The target is a bacterial type II toxin-antitoxin system toxin of the RelE/ParE family.

Target sequence: MSWRVEVGRDAKKELARLPASAQKRVARAILSLEVDPCPSGCKKLRNRDGWRVRVGDYRILYFADKPARRINVGVIAHRKDIYRK

Starting antibody Fv, numbered sequentially along each chain: VH: EVQLQESGPSLVKPSQTLSLTCSVTGDSVRDLIVSWIRKFPGNKLEYMGYILDHILDHYHPSLKSRISITRDTSKNQHYLQLSSVTTEDTATYYCANDDFEYWGEGTLVTVSA VL: DIVLTQSPATLSVTPGDSVSLSCRASQSVDNYLHWYQQKSHESPRLLIKYASTSVSGIPSRFSGSGSGTDFTLSINSVETEDFGMYFCQQSSVSQVTFGGGTKLEIK

The predicted pose of the binder on its target:
């Protein structure tokens, strides 16, 4: 059984703002989650449900809904912007 | 190694739809993003756009109403359609991979009556 | 759109000369600037990516420098196979653009 990736509205907006070469690398990494939802270097988030994976200077935060075999990408951000306060 | 090859008609009449195919061969790169670029007479290069399924797409703003880019992953083929062409669409059309490291040979398309 | 202005439009040199080609962006593209060579009847060939990163298989006589708005492609000791067109290209924003090119020709 394979997974299906959906990219949330906010994440799509962030994706569109990236440099074009970064957009392509990040988008490909997102699509590859359909094959492997926890690729090498993925990490479980400590203070909320979900996972993150790094692509260059960017991080993709996502949730894997195992019963539905769906992956929801909620955040795409530069690593310097991922810090809260 | 990746190889790209453009194919399609070399002559199109004004107001018709230009249709080109980019065939990708070589290493198994089913998730390869293919971009379309054209070179006008006078050596001016224009980035036309690309898609990656439902995840990402981009089209040149001036072409957005006339351009369609699609692909067939089972055939490793990518398709460009440009509707309502004029003589100003005469150019050499290239497909290239996502980091523009590999380019097709290009195909000259002439739009004339 | 981000306009890339290349200068000079034409550079006439003798093999063995060292040359510099300029690309100026209408706004900052950080290091998202790439260089291509295109010889007659060939497709473009990537030479330098991200302003200064070398590309596998490209001779070391090609190098790039710059950031922001001003970029340079340098060719140390031009060889006869180097004559042709050179383009810069930015990937800082979704609408990728190319410069108008510099023609490198034999003197």
């Amino acid at each position: 059984m394979s997974w299906r990736v959906e990219v949330g509205r906010d994440a799509k907006k962030e994706l569109a703002r990236l440099p074009a070469s970064a957009q392509k690398r990040v988008a490909r990494a997102i699509l590859s989650l359909e094959v492997d939802p926890c690729p090498s270097g993925c990490k479980k988030l400590r203070n909320r449900d979900g996972w993150r994976v790094r692509v260059g200077d960017y991080r993709i935060l996502y949730f894997a809904d195992k019963p539905a075999r769906r992956i929801n990408v909620g955040v795409i951000a530069h690593r310097k912007d991922i810090y809260r306060k | 190694e990746v190889q790209l090859q453009e194919s399609g008609p070399s002559l199109v009449k004004p107001s018709q739809t230009l249709s080109l195919t980019c065939s990708v061969t070589g290493d198994s790169v089913r998730d390869l993003i293919v971009s379309w670029i054209r070179k006008f007479p006078g050596n001016k290069l224009e980035y036309m756009g690309y898609i990656l399924d439902h995840i990402l797409d981009h089209y040149h703003p001036s072409l957005k109403s006339r351009i369609s880019i699609t692909r067939d992953t089972s055939k490793n083929q990518h398709y460009l359609q440009l509707s309502s062409v004029t003589t100003e669409d005469t150019a050499t059309y290239y497909c290239a991979n996502d980091d523009f490291e590999y380019w097709g040979e290009g195909t000259l398309v002439t739009v004339s009556a | 759109d981000i306009v890339l202005t290349q200068s000079p439009a034409t550079l006439s040199v003798t093999p063995g000369d060292s040359v510099s080609l300029s690309c100026r962006a209408s706004q900052s593209v950080d290091n998202y600037l790439h260089w291509y060579q295109q010889k007659s009847h060939e497709s473009p060939r990537l030479l330098i990516k991200y302003a200064s990163t070398s590309v596998s298989g490209i001779p070391s006589r090609f190098s790039g420098s710059g950031s922001g708005t001003d970029f340079t492609l340098s060719i140390n000791s031009v060889e006869t196979e180097d004559f042709g067109m050179y383009f810069c290209q930015q990937s800082s924003v979704s609408q990728v653009t190319f410069g108008g090119g510099t023609k490198l020709e034999i003197k």

All structures here are computer models of the complex, and all binding outcomes are predictions drawn from them, not measurements.

## Candidate 1: heavy-chain D98E + light-chain S94D

Heavy-chain Asp98, in CDR-H3, lay against target Lys24 and formed a salt bridge with target Arg28. Light-chain Ser94, in CDR-L3, hydrogen-bonded to target Gln23. Following D98E + S94D, predicted binding was reduced, and the starting design remained the incumbent. The complex could not be modeled reliably, so contacts offered no explanation.

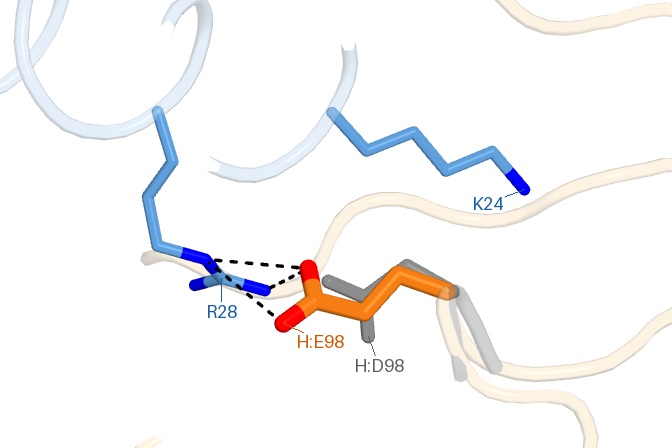
Heavy-chain D98E near target Lys24 and Arg28, with the old side chain gray, the new one orange and target residues blue. Throughout, dashed lines are the polar contacts of just the one model drawn; only those that persist from model to model count as bonds in the text.

## Candidate 2: heavy-chain D57Q + light-chain V96Q

Heavy-chain Asp57, in CDR-H2, had no consistent contact, and light-chain Val96, in CDR-L3, only grazed target Ala20. The D57Q + V96Q variant gained a great deal of predicted affinity and became the incumbent.

Gln96 settled against Ala20, while Gln57 stayed free. Heavy-chain Ile33 reached target Arg28, heavy-chain Tyr50 hydrogen-bonded to target Gln23, and light-chain Tyr50 met target Ser21, although heavy-chain Ser35 and Tyr47 lost their bonds to target Lys24. The longer side chain at 96 may have improved the fit, but removing a charge at 57 could also have contributed.

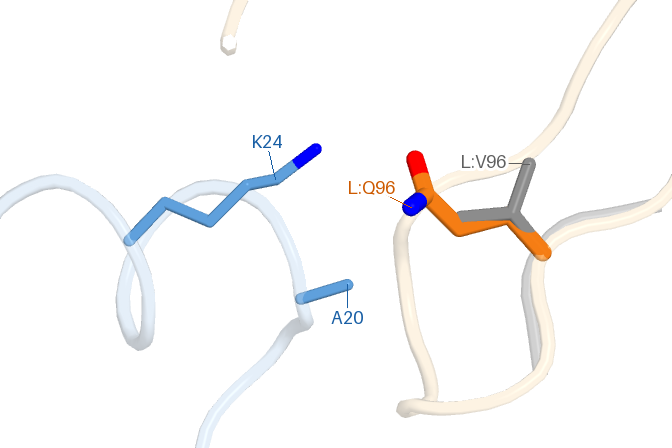
Light-chain V96Q near target Ala20 and Lys24.

## Candidate 3: heavy-chain I33Q + light-chain S94Q

Heavy-chain Ile33, in CDR-H1, touched target Lys24 and Arg28, while light-chain Ser94 bonded to target Gln23. With I33Q + S94Q installed, the design was predicted to be an inferior binder.

Gln94 kept the bond, but Gln33 found no lasting partner. Heavy-chain Tyr50 lost target Gln23, and heavy-chain Leu56 lost target Leu15. Either of the long glutamines might have unsettled its neighbors.

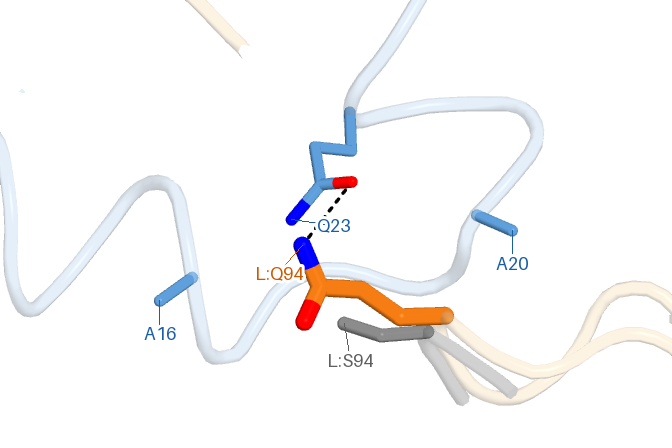
Light-chain S94Q near target Ala16, Ala20 and Gln23.

## Candidate 4: light-chain Q96M

Light-chain Gln96 rested against target Ala20. Carrying Q96M, the modeled complex appeared about as stable as the incumbent, which stayed in place. Methionine made the same contact without an amide group, suggesting that reach mattered more here than polarity.

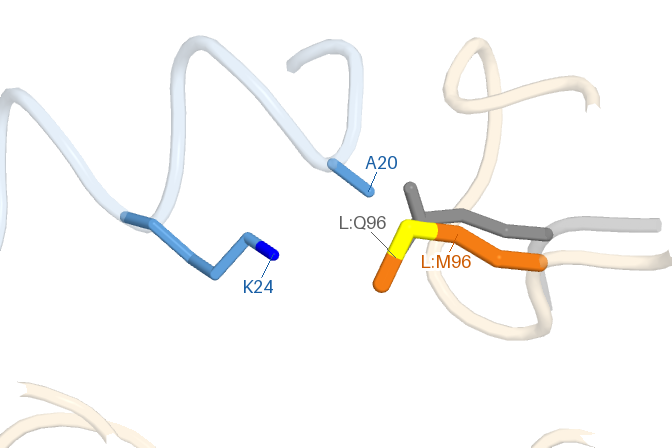
Light-chain Q96M near target Ala20 and Lys24.

## Candidate 5: heavy-chain I55V + light-chain S94N

Heavy-chain Ile55, in CDR-H2, sat in a hydrophobic patch formed by target Val7, Ala27, Ile30 and Leu31. Light-chain Ser94 bonded to target Gln23. The I55V + S94N variant was a clear drop, with far worse predicted binding.

Asn94 preserved the bond, but Val55 no longer reached Val7. Heavy-chain Ile33 also lost target Arg28, while heavy-chain Ser35 regained target Lys24. Valine, one carbon shorter, probably underfilled the patch, though the asparagine could have shared the cost.

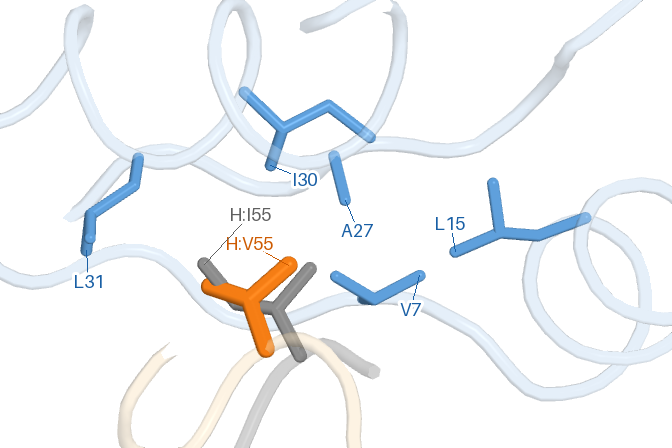
Heavy-chain I55V near target Val7, Leu15, Ala27, Ile30 and Leu31.

## Candidate 6: heavy-chain L56F

Next came L56F, at a CDR-H2 leucine that lay against target Leu15, Gln23, Lys24 and Ala27. It hurt predicted binding.

Phe56 gained target Ala16 but left Lys24 and Ala27, and neighboring heavy-chain Ile55 lost target Ala27 and Leu31. New hydrogen bonds elsewhere did not compensate. The bulky ring likely pushed the loop away from the target helix.

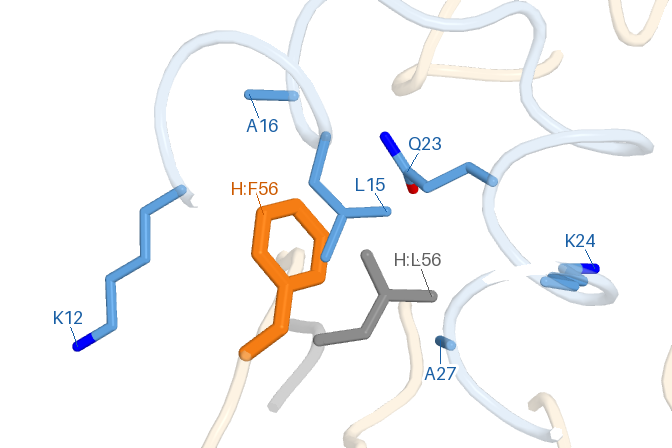
Heavy-chain L56F near target Leu15, Ala16, Gln23, Lys24 and Ala27.

## Candidate 7: heavy-chain L52V + I55Y

Heavy-chain Leu52, also in CDR-H2, touched target Ala27, Arg28 and Leu31, beside Ile55 in the hydrophobic patch. Following L52V + I55Y, predicted binding was reduced.

Val52 lacked the Arg28 contact, and Tyr55 reached target Lys12 while giving up Ala27 and Leu31. Heavy-chain Asp53 ended up near the similarly charged target Glu34. The tyrosine may have been too large, shifting the loop, though this pair alone could not establish that.

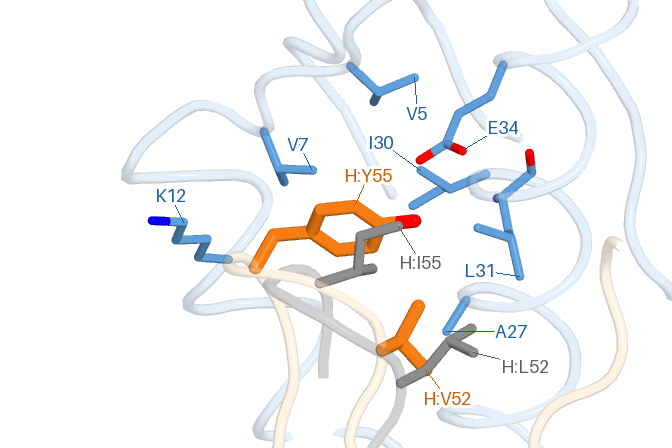
Heavy-chain L52V + I55Y near target Val7, Lys12, Ala27, Ile30, Leu31 and Glu34.

## Candidate 8: heavy-chain L52N + L56K

These heavy-chain leucines flanked target Ala27, with Leu52 extending toward target Leu31 and Leu56 toward target Leu15. The L52N + L56K variant lost a great deal of predicted affinity.

Asn52 bonded to the Ala27 backbone, but Lys56 made no stable contact, and heavy-chain Ile55 lost target Ala27, Ile30 and Leu31. Polar side chains probably suited this greasy surface poorly, even with a new salt bridge between heavy-chain Asp31 and target Arg28.

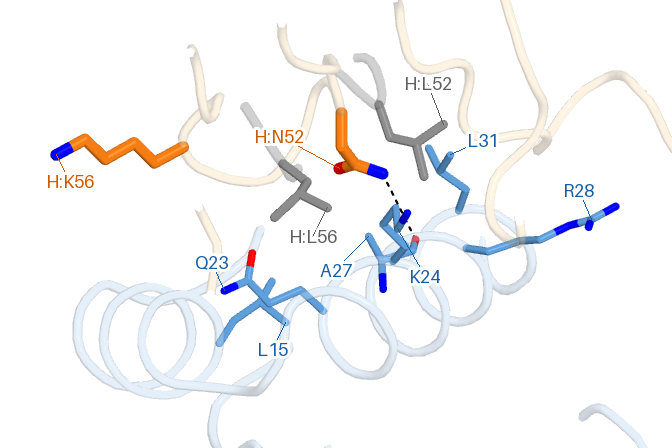
Heavy-chain L52N + L56K near target Leu15, Gln23, Lys24, Ala27, Arg28 and Leu31.

## Candidate 9: heavy-chain R30N + Y50W

Heavy-chain Arg30, in CDR-H1, formed a salt bridge with target Glu34. Heavy-chain Tyr50, in CDR-H2, bonded to target Gln23 and leaned on target Lys24. With R30N + Y50W installed, the design was expected to be an inferior binder.

Asn30 lost the bridge, and Trp50 kept only Lys24. Heavy-chain Ile33 and Leu56 lost target Arg28 and Ala27, respectively. The missing charge, the larger ring or both could have been responsible.

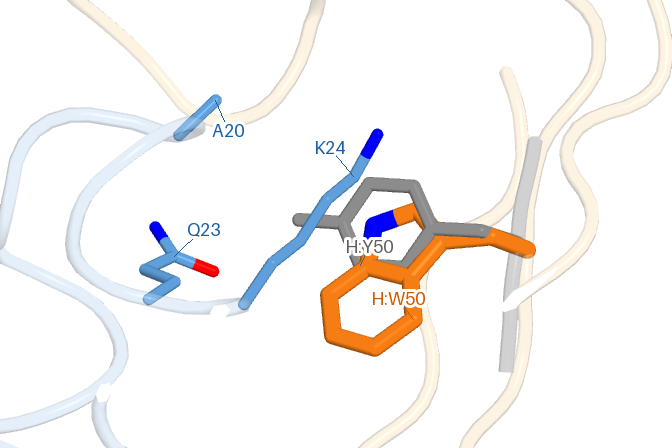
Heavy-chain Y50W near target Ala20, Gln23 and Lys24.

## Candidate 10: heavy-chain I33T + light-chain D30N

Heavy-chain Ile33 touched target Lys24 and Arg28, whereas light-chain Asp30, in CDR-L1, had no regular partner. Carrying I33T + D30N, the modeled complex appeared more stable and became the incumbent.

Thr33 only brushed Arg28, Asn30 stayed free, and heavy-chain Ile55 gained target Val5. These contacts did not readily explain the gain. Since both Thr33 and the earlier Gln33 gave up packing, isoleucine's contacts here seemed dispensable.

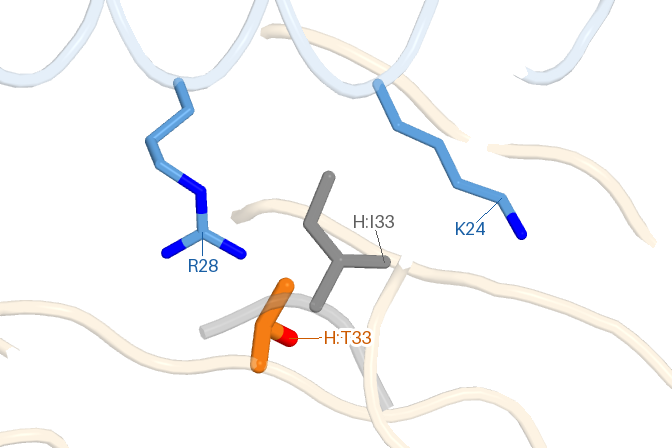
Heavy-chain I33T near target Lys24 and Arg28.

## Candidate 11: heavy-chain Y50R + D53E

Heavy-chain Tyr50 now contacted only target Lys24, and Asp53, in CDR-H2, skimmed target Leu31. The Y50R + D53E variant was one to drop, with worse predicted binding.

Arg50 bonded to target Gln23 and the Ala20 backbone, and Glu53 pressed against Leu31. However, heavy-chain Leu52 left Leu31 for Gln23 and Lys24, and heavy-chain Ile55 lost target Val5. The added bonds apparently did not offset the rearranged packing.

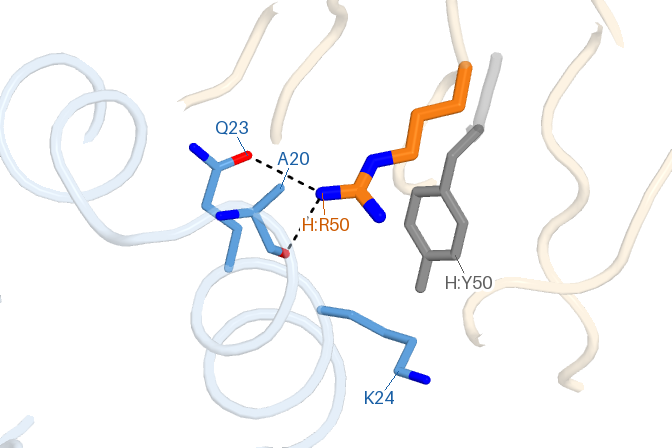
Heavy-chain Y50R near target Ala20, Gln23 and Lys24.

## Candidate 12: light-chain Y32W + V93Y

Light-chain Tyr32, in CDR-L1, lay against target Pro19, and Val93, in CDR-L3, grazed target Ala20. Together, Y32W + V93Y hurt predicted binding.

Trp32 added target Ser21, while Tyr93 came no closer to Ala20. Light-chain Tyr50 lost a hydrogen bond to target Arg25, and heavy-chain Ile55 lost target Val5. Extra bulk at this end of the helix may have tilted the binder.

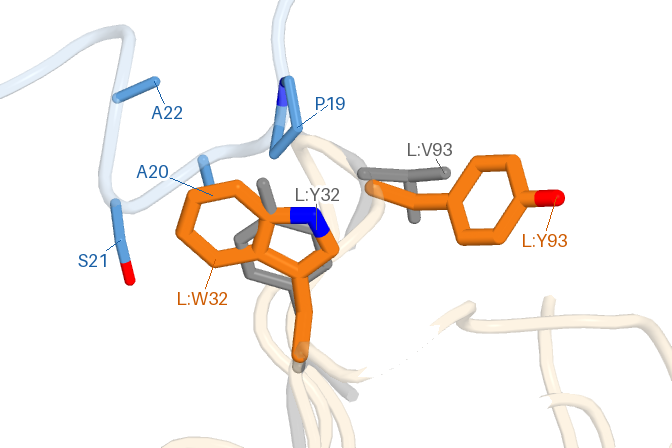
Light-chain Y32W + V93Y near target Pro19, Ala20, Ser21 and Ala22.

## Candidate 13: light-chain S91N

Light-chain Ser91, in CDR-L3, made a backbone-to-backbone hydrogen bond with target Ala20 and also bonded to target Ser21. Following S91N, predicted binding was reduced.

Asn91 kept only the backbone bond. Light-chain Tyr50 switched from target Arg25 to Ser21, and heavy-chain Ile55 lost target Val5. With the backbones so close, there was probably little room for more than serine.

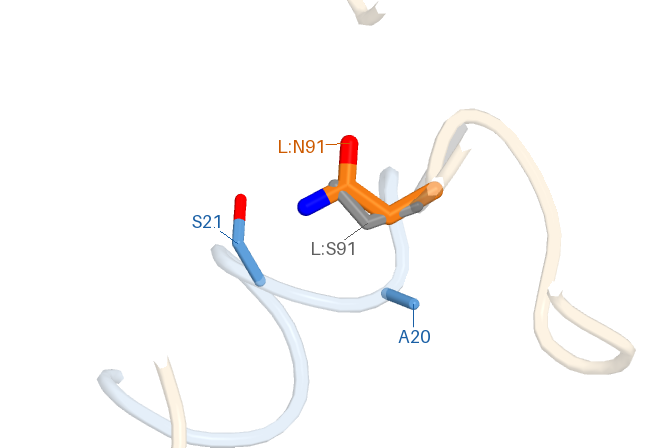
Light-chain S91N near target Ala20 and Ser21.

## Candidate 14: heavy-chain H54F + light-chain S94E

Heavy-chain His54, in CDR-H2, lay against Arg4 on a target strand and bonded to the backbone of target Val5. Light-chain Ser94 bonded to target Gln23. The H54F + S94E variant lost much of its predicted affinity.

Phe54 touched Val5 and target Leu31, but its ring could not hydrogen-bond, and Glu94 only skimmed the surface. Heavy-chain Asp98 also lost a backbone bond to target Lys24. Losing polar anchors at both ends of the interface was the likely cause.

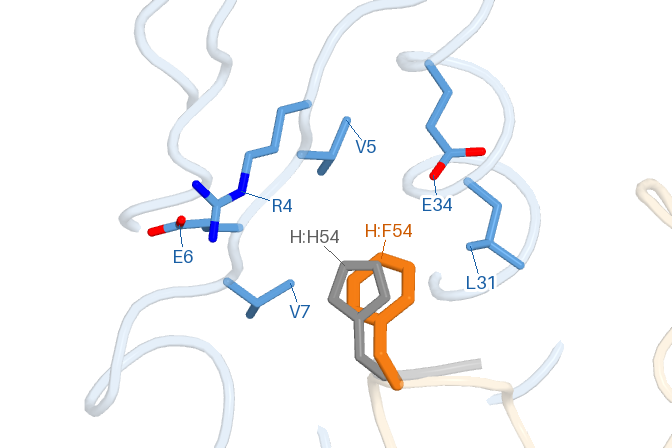
Heavy-chain H54F near target Arg4, Val5, Glu6, Val7, Leu31 and Glu34.

## Candidate 15: heavy-chain L52V

Heavy-chain Leu52 still touched target Ala27, Arg28 and Leu31. With L52V installed alone, the design was predicted to be a superior binder and became the incumbent.

Val52 kept those contacts, and heavy-chain Asp53 now rested against Leu31, though heavy-chain Leu56 lost target Lys24. The smaller side chain probably let the loop sit closer. This also pointed to I55Y as the liability in candidate 7.

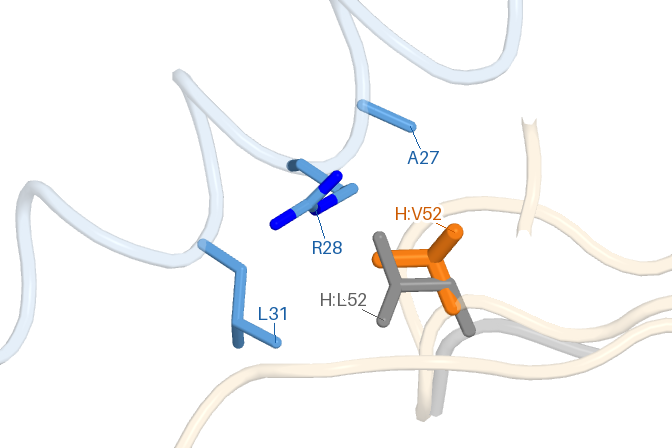
Heavy-chain L52V near target Ala27, Arg28 and Leu31.

## Candidate 16: heavy-chain V52A + light-chain Y50W

Heavy-chain Val52 touched target Ala27, Arg28 and Leu31, while light-chain Tyr50, in CDR-L2, bonded to target Arg25. Carrying V52A + Y50W, the modeled complex appeared less stable than the incumbent.

Ala52 lost Arg28, and Trp50 had no lasting contact, although new hydrogen bonds formed elsewhere. Alanine may have been too small, or the tyrosine hydroxyl may have been needed.

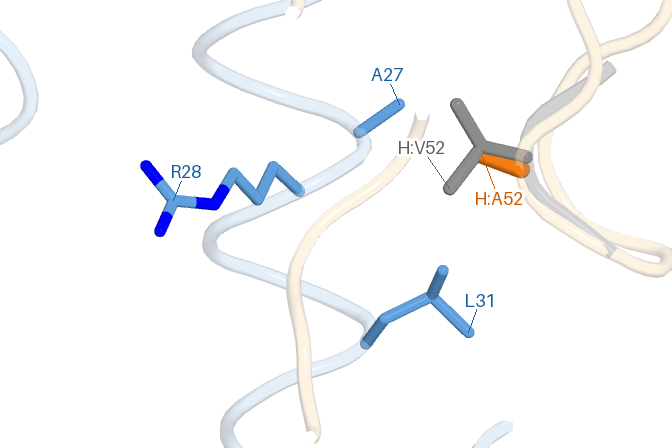
Heavy-chain V52A near target Ala27, Arg28 and Leu31.

## What this target wants

Candidate 15 was the best overall, carrying heavy-chain I33T + L52V + D57Q and light-chain D30N + V96Q. It was predicted to bind far better than the start, with a confidently modeled interface.

Final sequence: VH: EVQLQESGPSLVKPSQTLSLTCSVTGDSVRDLTVSWIRKFPGNKLEYMGYIVDHILQHYHPSLKSRISITRDTSKNQHYLQLSSVTTEDTATYYCANDDFEYWGEGTLVTVSA VL: DIVLTQSPATLSVTPGDSVSLSCRASQSVNNYLHWYQQKSHESPRLLIKYASTSVSGIPSRFSGSGSGTDFTLSINSVETEDFGMYFCQQSSVSQQTFGGGTKLEIK

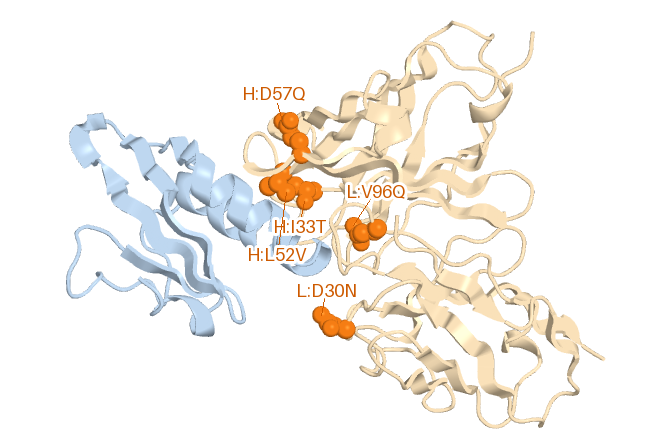
The final complex, with the target pale blue, the binder pale orange and side chains that differ from the start as orange spheres.

The predictions favored medium-sized aliphatic side chains in CDR-H2. Heavy-chain Val52, Ile55 and Leu56 surrounded target Ala27 and covered the hydrophobic surface formed by target Val5, Val7, Leu15, Ile30 and Leu31. Designs with aromatic rings at 55 or 56, polar residues at 52 and 56, or further shortening fared worse.

Around that core, the models favored keeping heavy-chain His54 for the target strand, Tyr50 against target Lys24, and Asp98 paired with target Arg28. On the light chain, they favored Tyr32 against target Pro19, Tyr50 bonded to target Arg25, small serines at 91 and 94, and a long glutamine or methionine at 96 against target Ala20.

Many of these preferences came from paired replacements and remain tentative. Still, no tyrosine-to-tryptophan swap appeared in an improved design, and new hydrogen bonds did not rescue predicted binding when the hydrophobic core was disturbed.